Antibody variants against a bacterial DUF3791 domain-containing protein

The target is a bacterial DUF3791 domain-containing protein: MKEALEKKNTNRELEFTIFCIESLAEALHQDGATVYQALSREKNLIQNYIIPEYEVLHTQGKDYIVEELLRVMKDWGISL

The starting antibody Fv, numbered sequentially along each chain, is: VH: QVQLQESGPGLVKPSQTLSLTCSFSGFSSSYYGVSMGWIRQPSGKGLEWLAYIGGIRLIGYNPSLKSRLTISKDTSKNQVSLKITSVTAADTAVYFCARISDLAFEYWGQGTLVTVSS VL: DIQMTQSTSSLSASVGDRVTITCRASQRIDDKFAWYQQKPGKAVKLLIYYASNLQSGVPSRFSGSGSGTDYTLTISSLQQEDFATYFCQQYSSDVITFGQGTKLEIK

Predicted structure:
Amino acid sequence: MKEALEKKNTNRELEFTIFCIESLAEALHQDGATVYQALSREKNLIQNYIIPEYEVLHTQGKDYIVEELLRVMKDWGISL
Amino acid sequence: QVQLQESGPGLVKPSQTLSLTCSFSGFSSSYYGVSMGWIRQPSGKGLEWLAYIGGIRLIGYNPSLKSRLTISKDTSKNQVSLKITSVTAADTAVYFCARISDLAFEYWGQGTLVTVSS
Amino acid sequence: DIQMTQSTSSLSASVGDRVTITCRASQRIDDKFAWYQQKPGKAVKLLIYYASNLQSGVPSRFSGSGSGTDYTLTISSLQQEDFATYFCQQYSSDVITFGQGTKLEIK
């Protein structure tokens, strides 16, 4: 997980992506690996949403980020 | 090389809608969304932030103007647009678009003057 | 909203002077703070981000310092091309605000 992210992203984006995965895992009562796999599959929410939205998204609080990502997951048909 | 160019009507009559477009280029990845903002400056006055839009859909508006502002993005054309409804003489300003990096405005366009006059 | 105050609207200085421009935030900001330079007819230029980091291409005579609520831009030896208006900005919140500007003029 971390190695693949480092090959495509800056250090700040990597740290934020890990924060997003861990925050979602906490909110969903799931482990980080399960969340990572769901977010990196066909729709690739990490590369197609989290990374492109980084500049705005990372400025928000944890609760906002989790709710936004859950909303995007629903909109994009991503489930665990 | 990053390039940003504002385009606007120059002159708008009161009560109409002001529409602005920012064309941008020179970013290394065509897939990565580009976060953009709009700032204006009335003659002889300071800078006023209007709105920002993230790479995909996240939007922020200046609360004092929120009811009149709409920001949108066309990623296929590398354009960001701003509309301001119900304009008055107070909306006369130079309008800038700028690229956002960590919410600082890293690169600015030259600006386009919009005058609201009957 | 976080207000940014530049208490001095205009400064006169000579080439070679050390110039200090100050900006105060109405509440603490976590160094999410920038300085900009504006000259008539030119694009606004980012000088300093994160309070003290020099933007690429900006001369080393520019420096930023401060923390909490009080921030300073310093020009160590003023050049003729440095006569401009300088704006501070906070980006600690999702509502972005600028200082009113400080115009630096030739004495």
């Amino acid at each position: 997980m971390k190695e693949a992210l480092e090959k495509k992203n800056t250090n700040r984006e990597l740290e934020f992506t890990i924060f997003c995965i861990e925050s979602l895992a906490e909110a969903l009562h799931q482990d980080g690996a399960t969340v990572y796999q769901a977010l990196s599959r066909e729709k690739n929410l990490i590369q197609n949403y989290i990374i492109p939205e980084y500049e705005v998204l990372h400025t928000q609080g944890k609760d906002y980020i989790v709710e936004e990502l859950l909303r995007v997951m629903k909109d994009w048909g991503i489930s665990l | 090389q990053v390039q940003l160019q504002e385009s606007g009507p120059g002159l708008v009559k009161p009560s109409q809608t002001l529409s602005l477009t920012c064309s941008f280029s020179g970013f290394s990845s065509s897939y990565y969304g580009v976060s953009m903002g709009w700032i204006r400056q009335p003659s002889g006055k300071g800078l006023e932030w209007l709105a920002y839009i993230g790479g995909i859909r996240l939007i922020g508006y200046n609360p004092s103007l929120k009811s009149r502002l709409t920001i949108s993005k066309d990623t296929s054309k590398n354009q960001v647009s701003l509309k301001i409804t119900s304009v008055t003489a107070a909306d006369t300003a130079v309008y800038f678009c700028a690229r956002i990096s960590d919410l600082a405005f890293e690169y600015w366009g030259q600006g386009t003057l919009v005058t609201v006059s009957s | 909203d976080i207000q940014m105050t530049q208490s001095t609207s205009s400064l006169s200085a000579s080439v070679g002077d050390r110039v200090t421009i100050t900006c105060r935030a109405s509440q603490r900001i976590d160094d999410k703070f920038a300085w900009y330079q504006q000259k008539p007819g030119k694009a606004v230029k980012l000088l300093i981000y994160y309070a003290s980091n020099l933007q690429s291409g900006v001369p080393s005579r520019f420096s930023g310092s401060g923390s909490g609520t009080d921030y300073t831009l310093t020009i160590s030896s003023l050049q003729q091309e440095d006569f401009a208006t300088y704006f501070c900005q906070q980006y600690s919140s999702d509502v972005i605000t600028f200082g009113q500007g400080t115009k630096l003029e030739i004495k």

All structures and effects on binding described here are computed predictions rather than laboratory measurements.

The first candidate, heavy I100L + heavy L103A, binds far more favorably than the start in simulations of the complex. Both mutations lie in CDR-H3. Heavy Leu100 rests against target Glu55, which the isoleucine only grazed. Heavy Ala103 gives up the leucine's contact with target Thr59 and makes a backbone hydrogen bond to target Glu55. Elsewhere, light Asp31 gains a salt bridge with target Arg12, light Lys32 meets target His58, and light Tyr91 hydrogen-bonds to the backbone of target Glu55. The smaller alanine may let the light chain approach, though neither mutation is tested alone. Both carry forward, and this candidate becomes the reference, the best design so far.

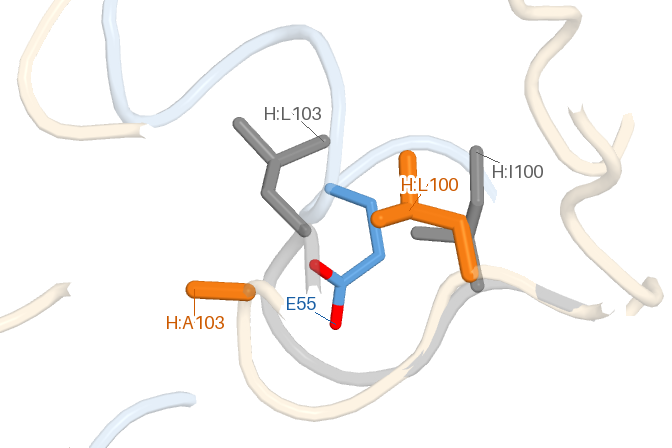
Heavy I100L + heavy L103A are shown with old side chains in gray, new ones in orange and target Glu55 in blue. In every panel, a dashed line is a polar contact in that particular model; some don't hold up in repeat predictions, and the text doesn't count them.

With heavy S35Y + heavy L100H, the predicted interaction suffers greatly. In the reference, heavy Ser35 of CDR-H1 and heavy Leu100 both lie against target Glu55. Rings may crowd this spot, but the candidate cannot be placed reliably on the target, so its contacts are unknown.

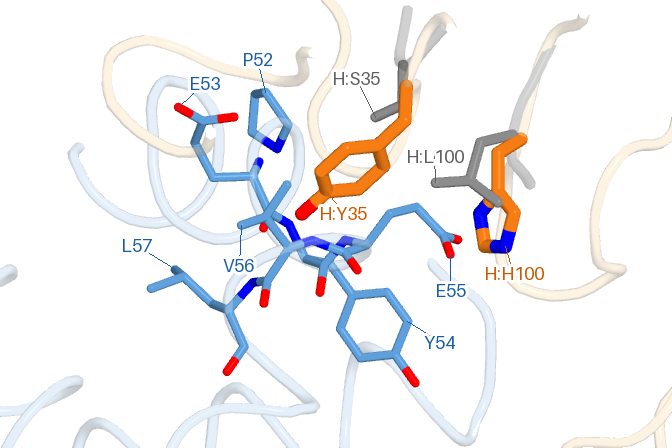
Heavy S35Y + heavy L100H are overlaid on the reference pose beside target residues Pro52 through Leu57.

Think of heavy Y31T + heavy L58K as a large downgrade to predicted binding. Heavy Tyr31 of CDR-H1 had touched target Gln47 and Asn48, while heavy Leu58 of CDR-H2 had nestled against target Glu53, Val56 and Leu57. No dependable pose emerges. A charged lysine plausibly suits that partly nonpolar patch poorly, although the threonine may also contribute.

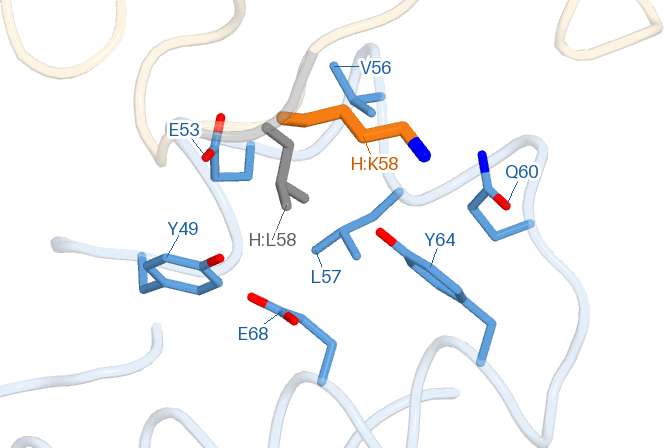
Heavy L58K is overlaid on the reference pose near target Glu53, Val56, Leu57 and Glu68.

For heavy L58R + light K32R, the computed affinity declines sharply. Heavy Leu58 again gives way to a charge, and light Lys32, which leans on target His58 from CDR-L1, becomes bulkier. The new contacts are unresolved, but the acidic target residues near heavy position 58 apparently do not guarantee a benefit from positive charge.

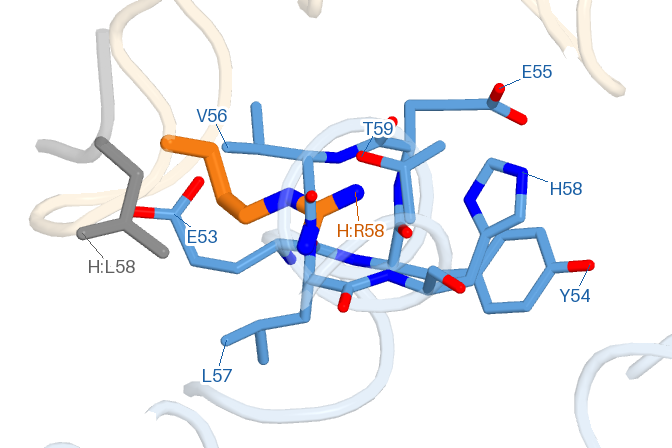
Heavy L58R is overlaid on the reference pose beside target residues Glu53 through Thr59.

Should the binder carry heavy G33E + heavy L58S, its affinity is expected to fall steeply. Heavy Gly33 had only brushed target Pro52, and the candidate has no trustworthy placement. The glutamate may be hard to accommodate. Still, lysine, arginine and serine all remove the leucine's branched hydrocarbon, so lost hydrophobic packing is an inference that fits all three.

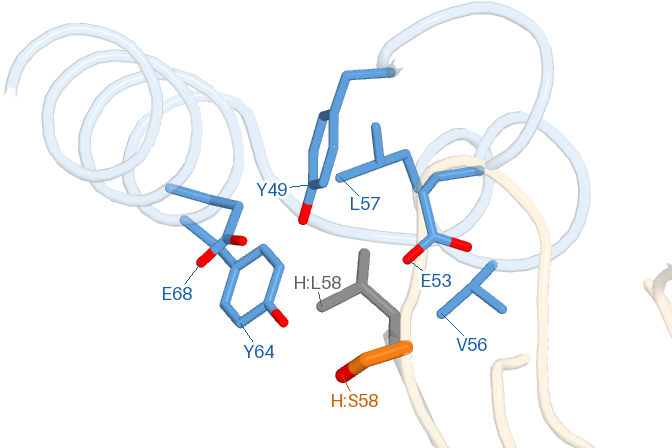
Heavy L58S is overlaid on the reference pose near target Glu53, Val56 and Leu57.

The modeled complex suggests that heavy Y31S + light S93G tightens binding. Heavy Ser31 gives up the tyrosine's contacts with target Gln47 and Asn48 and finds no steady replacement. In CDR-L3, where the serine only skimmed target Thr59, light Gly93 hydrogen-bonds through its backbone to target Thr59 and Gln60, including a backbone-to-backbone link with the threonine. Glycine's flexibility may permit this fit, though its effect is not isolated. Light Tyr50 also gains a hydrogen bond to target His58, while target Glu55 loses its packing with heavy Leu100 and its hydrogen bond from light Tyr91. Both mutations carry forward into the new reference.

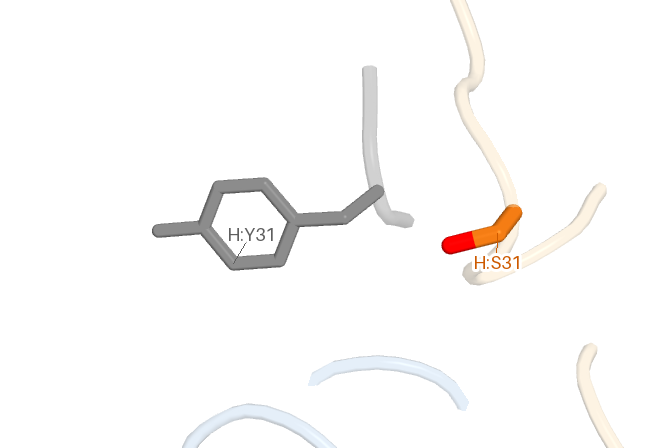
Heavy Y31S is shown in the new pose, with no target residue close enough to draw.

In simulations, heavy I56H + heavy R57M binds far less favorably than this reference. In CDR-H2, heavy Ile56 had fitted against target Tyr49, Pro52 and Glu53. Heavy Arg57 had hydrogen-bonded to target Tyr49 and formed salt bridges with target Glu68 and Asp75. The new arrangement is uncertain, but uncharged methionine cannot make those bridges, and histidine is a more polar substitute for isoleucine.

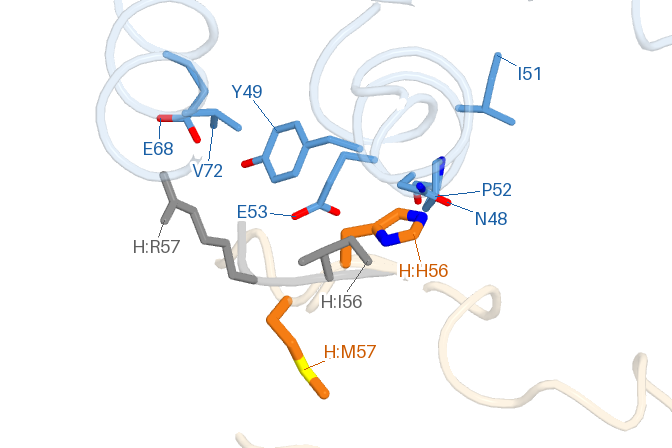
Heavy I56H + heavy R57M are overlaid on the reference pose near target Tyr49, Pro52, Glu53 and Glu68.

The modeled interaction between the target and heavy I56H + heavy S101Y suffers badly. No reliable complex results, even with heavy Arg57 intact. Histidine may fit the isoleucine's site poorly, or tyrosine may be too large a replacement for heavy Ser101, which had minimal contact with target Glu55.

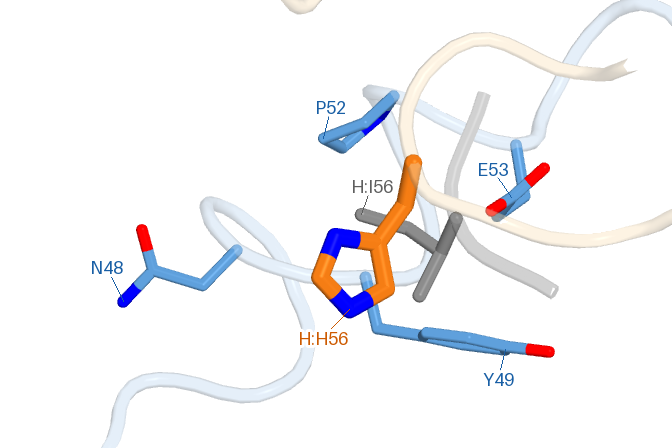
Heavy I56H is shown with target Asn48, Tyr49, Pro52 and Glu53.

Heavy Y32W + light D94N amounts to a major downgrade in computed binding. Heavy Tyr32 had rested on target Pro52, whereas the tryptophan lies against target Glu53 and Val56 and hydrogen-bonds to the former. The pose shifts, moving the faint contact of light position 94 from target Gln60 to target Glu42 and Lys43. Heavy Arg57 loses its packing against target Tyr49 and its salt bridge with target Asp75, which probably outweighs the new contacts.

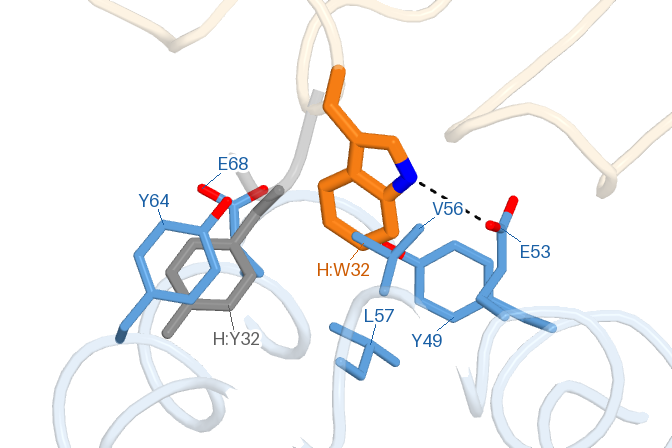
Heavy Y32W is shown in the candidate's pose near target Tyr49, Glu53, Val56 and Leu57.

For light Y91D + light D94N, the predicted affinity holds about steady. Light Asp91 contacts target Thr59 as the tyrosine did, and light Asn94 stays at the fringe of target Gln60. Heavy Leu100 regains its packing with target Glu55, while light Gly93 loses its hydrogen bonding to target Thr59, perhaps an even trade. The reference is unchanged. Because light D94N is tolerated here, the tryptophan is the likelier cause of the previous result.

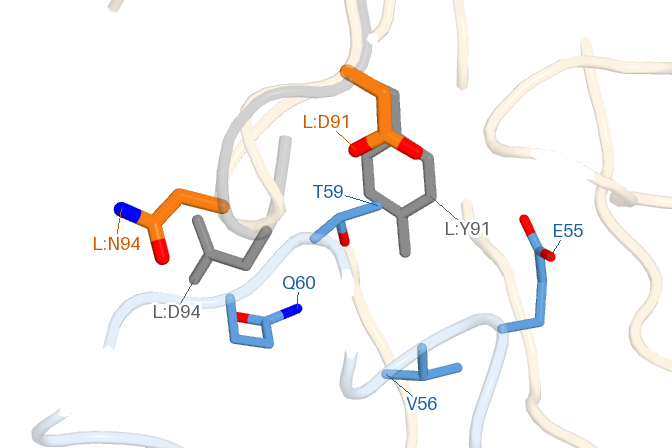
Light Y91D + light D94N are shown with target Glu55, Val56, Thr59 and Gln60.

If the binder takes heavy G55Y + heavy I56N, its modeled affinity drops a long way. Both original residues made backbone hydrogen bonds to target Glu53. With no credible pose to inspect, one can only infer that replacing glycine strains the loop, or that asparagine, like histidine, is too polar to stand in for isoleucine.

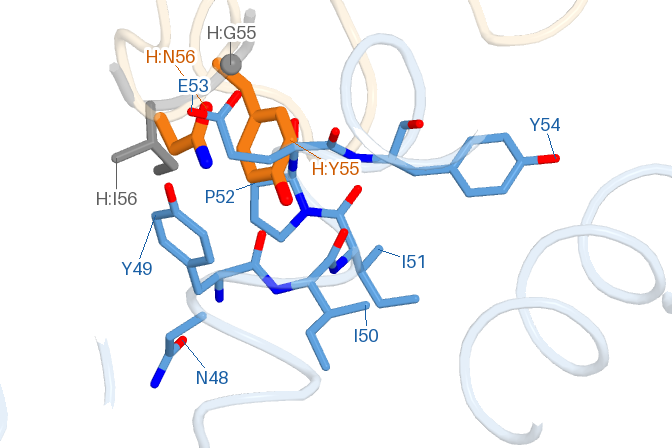
Heavy G55Y + heavy I56N are overlaid on the reference pose beside target residues Asn48 through Tyr54.

Modeling suggests that heavy S101A + light Y91L loosens binding greatly. The antibody adopts a different pose, with light Leu91 against target Trp76 instead of Thr59, and heavy Ala101 grazing target Asp75 instead of Glu55. The contacts do not explain why such modest mutations move it.

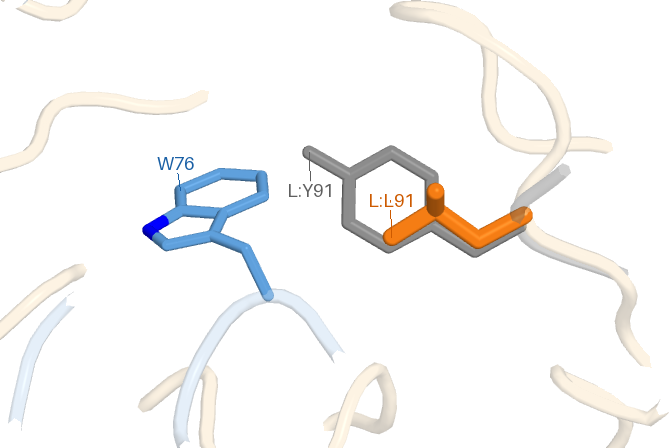
Light Y91L is shown in the candidate's pose beside target Trp76.

In the simulated complex, heavy Y32W + heavy S35K binds much less favorably than the reference. The original residues met target Pro52 and Glu55, respectively, and their replacements cannot be located with confidence. Lysine might seem a natural partner for that glutamate, but like the earlier tyrosine it may not fit where serine did. The tryptophan is also a suspect.

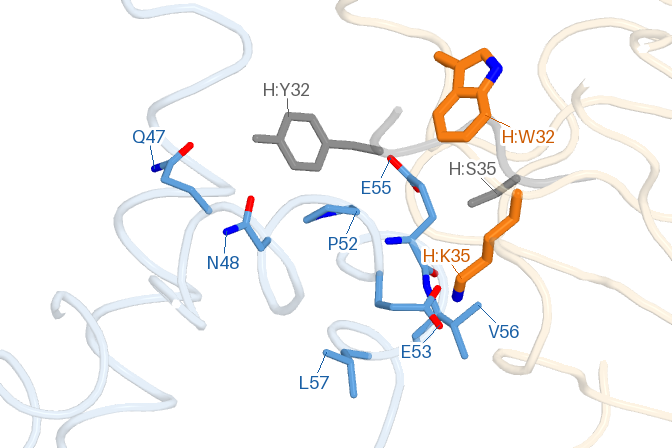
Heavy Y32W + heavy S35K are overlaid on the reference pose near target Pro52, Glu53 and Glu55.

With heavy S35F + heavy R57N, the computed interaction suffers severely. The pose is undetermined, and either mutation could be responsible. Phenylalanine again adds bulk where serine met target Glu55, and short, neutral asparagine cannot reproduce the arginine's salt bridges with target Glu68 and Asp75.

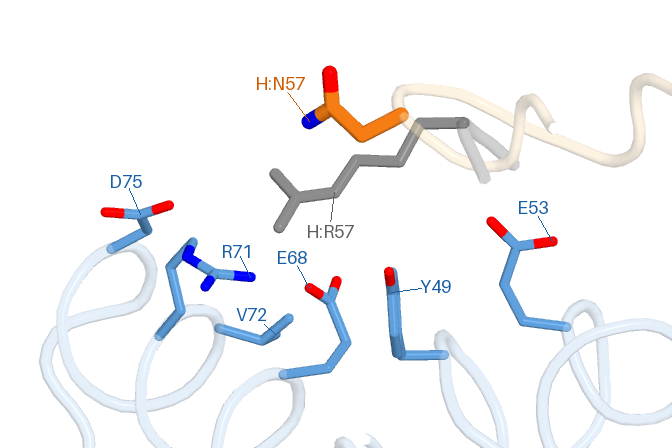
Heavy R57N is overlaid on the reference pose near target Tyr49, Glu68, Arg71 and Asp75.

Think of heavy G54W + light Y91S as a steep downgrade to modeled binding. Heavy Gly54 had sat just within reach of target Glu53 and Val56, and light Tyr91 against target Thr59. The candidate finds no convincing pose. Since light position 91 accepted aspartate earlier, crowding of CDR-H2 by tryptophan is plausible, though the serine cannot be cleared.

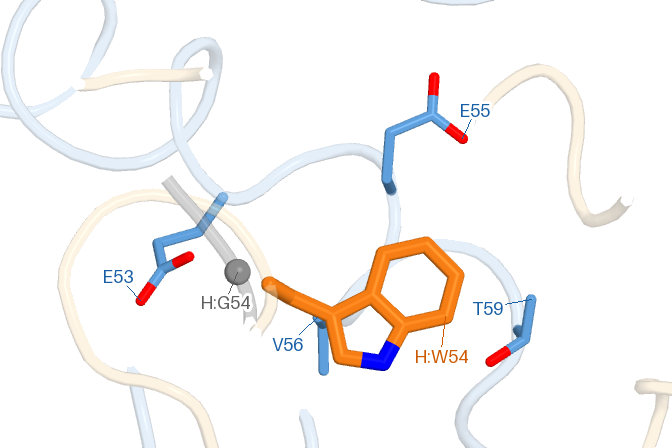
Heavy G54W is overlaid on the reference pose near target Glu53, Glu55, Val56 and Thr59.

For heavy Y52T + heavy A103T, the expected affinity declines greatly. Heavy Tyr52 had covered target Val56, while heavy Ala103 now sits only loosely by target Glu55, His58 and Thr59 in the reference. The new contacts are uncertain, but threonine may be too small at the first site and, like the original leucine, too large at the second.

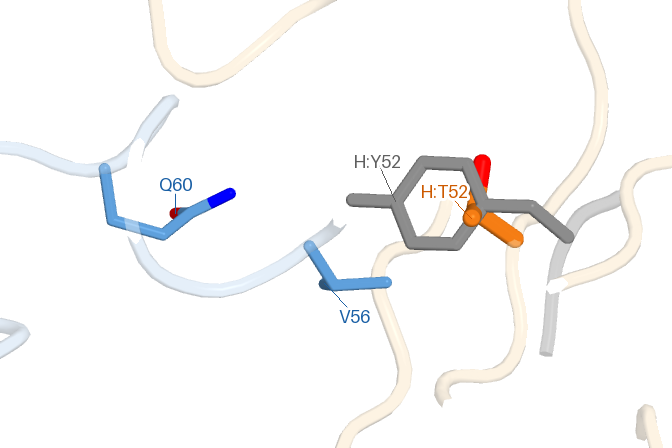
Heavy Y52T is shown with target Val56 and Gln60.

The best design overall carries heavy Y31S + heavy I100L + heavy L103A + light S93G. Its interface is modeled with confidence, and it is predicted to bind far better than the start.

Its sequence is: VH: QVQLQESGPGLVKPSQTLSLTCSFSGFSSSSYGVSMGWIRQPSGKGLEWLAYIGGIRLIGYNPSLKSRLTISKDTSKNQVSLKITSVTAADTAVYFCARLSDAAFEYWGQGTLVTVSS VL: DIQMTQSTSSLSASVGDRVTITCRASQRIDDKFAWYQQKPGKAVKLLIYYASNLQSGVPSRFSGSGSGTDYTLTISSLQQEDFATYFCQQYSGDVITFGQGTKLEIK

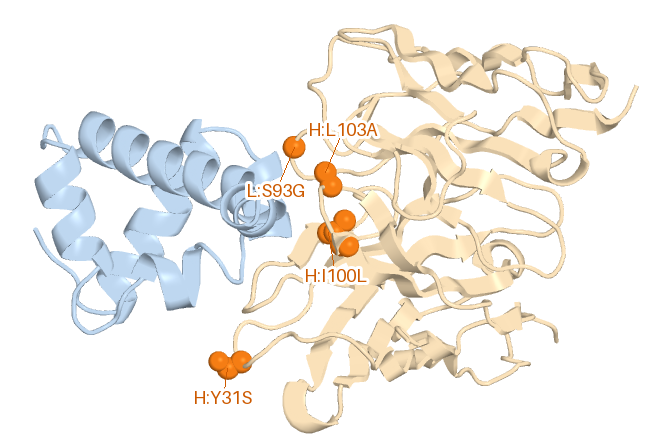
The final complex shows the target in pale blue and the binder in pale orange, with side chains that differ from the start as orange spheres.

The predictions favor a binder anchored by CDR-H2. The backbone of heavy Gly55 through Leu58 hydrogen-bonds to target Glu53. Aliphatic side chains suit heavy position 56, against target Tyr49 and Pro52, and heavy position 58, against target Val56 and Leu57. Heavy Arg57 supplies a long, positive side chain for target Glu68 and Asp75, despite nearby target Arg71. Heavy Tyr32 and Tyr52 add aromatic cover for target Pro52 and Val56.

On the light chain, the favored arrangement pairs acidic light Asp31 with target Arg12, sets light Lys32 and Tyr50 against target His58, and brings the backbone of light Gly93 to target Thr59 and Gln60.

Because the mutations come in pairs, advice on single positions remains an inference. Within that limit, the predictions favor small residues at heavy positions 35, 54, 55 and 103. They argue against polar or charged replacements at heavy 56 and 58, tryptophan at heavy 32, and giving up the charge of heavy Arg57.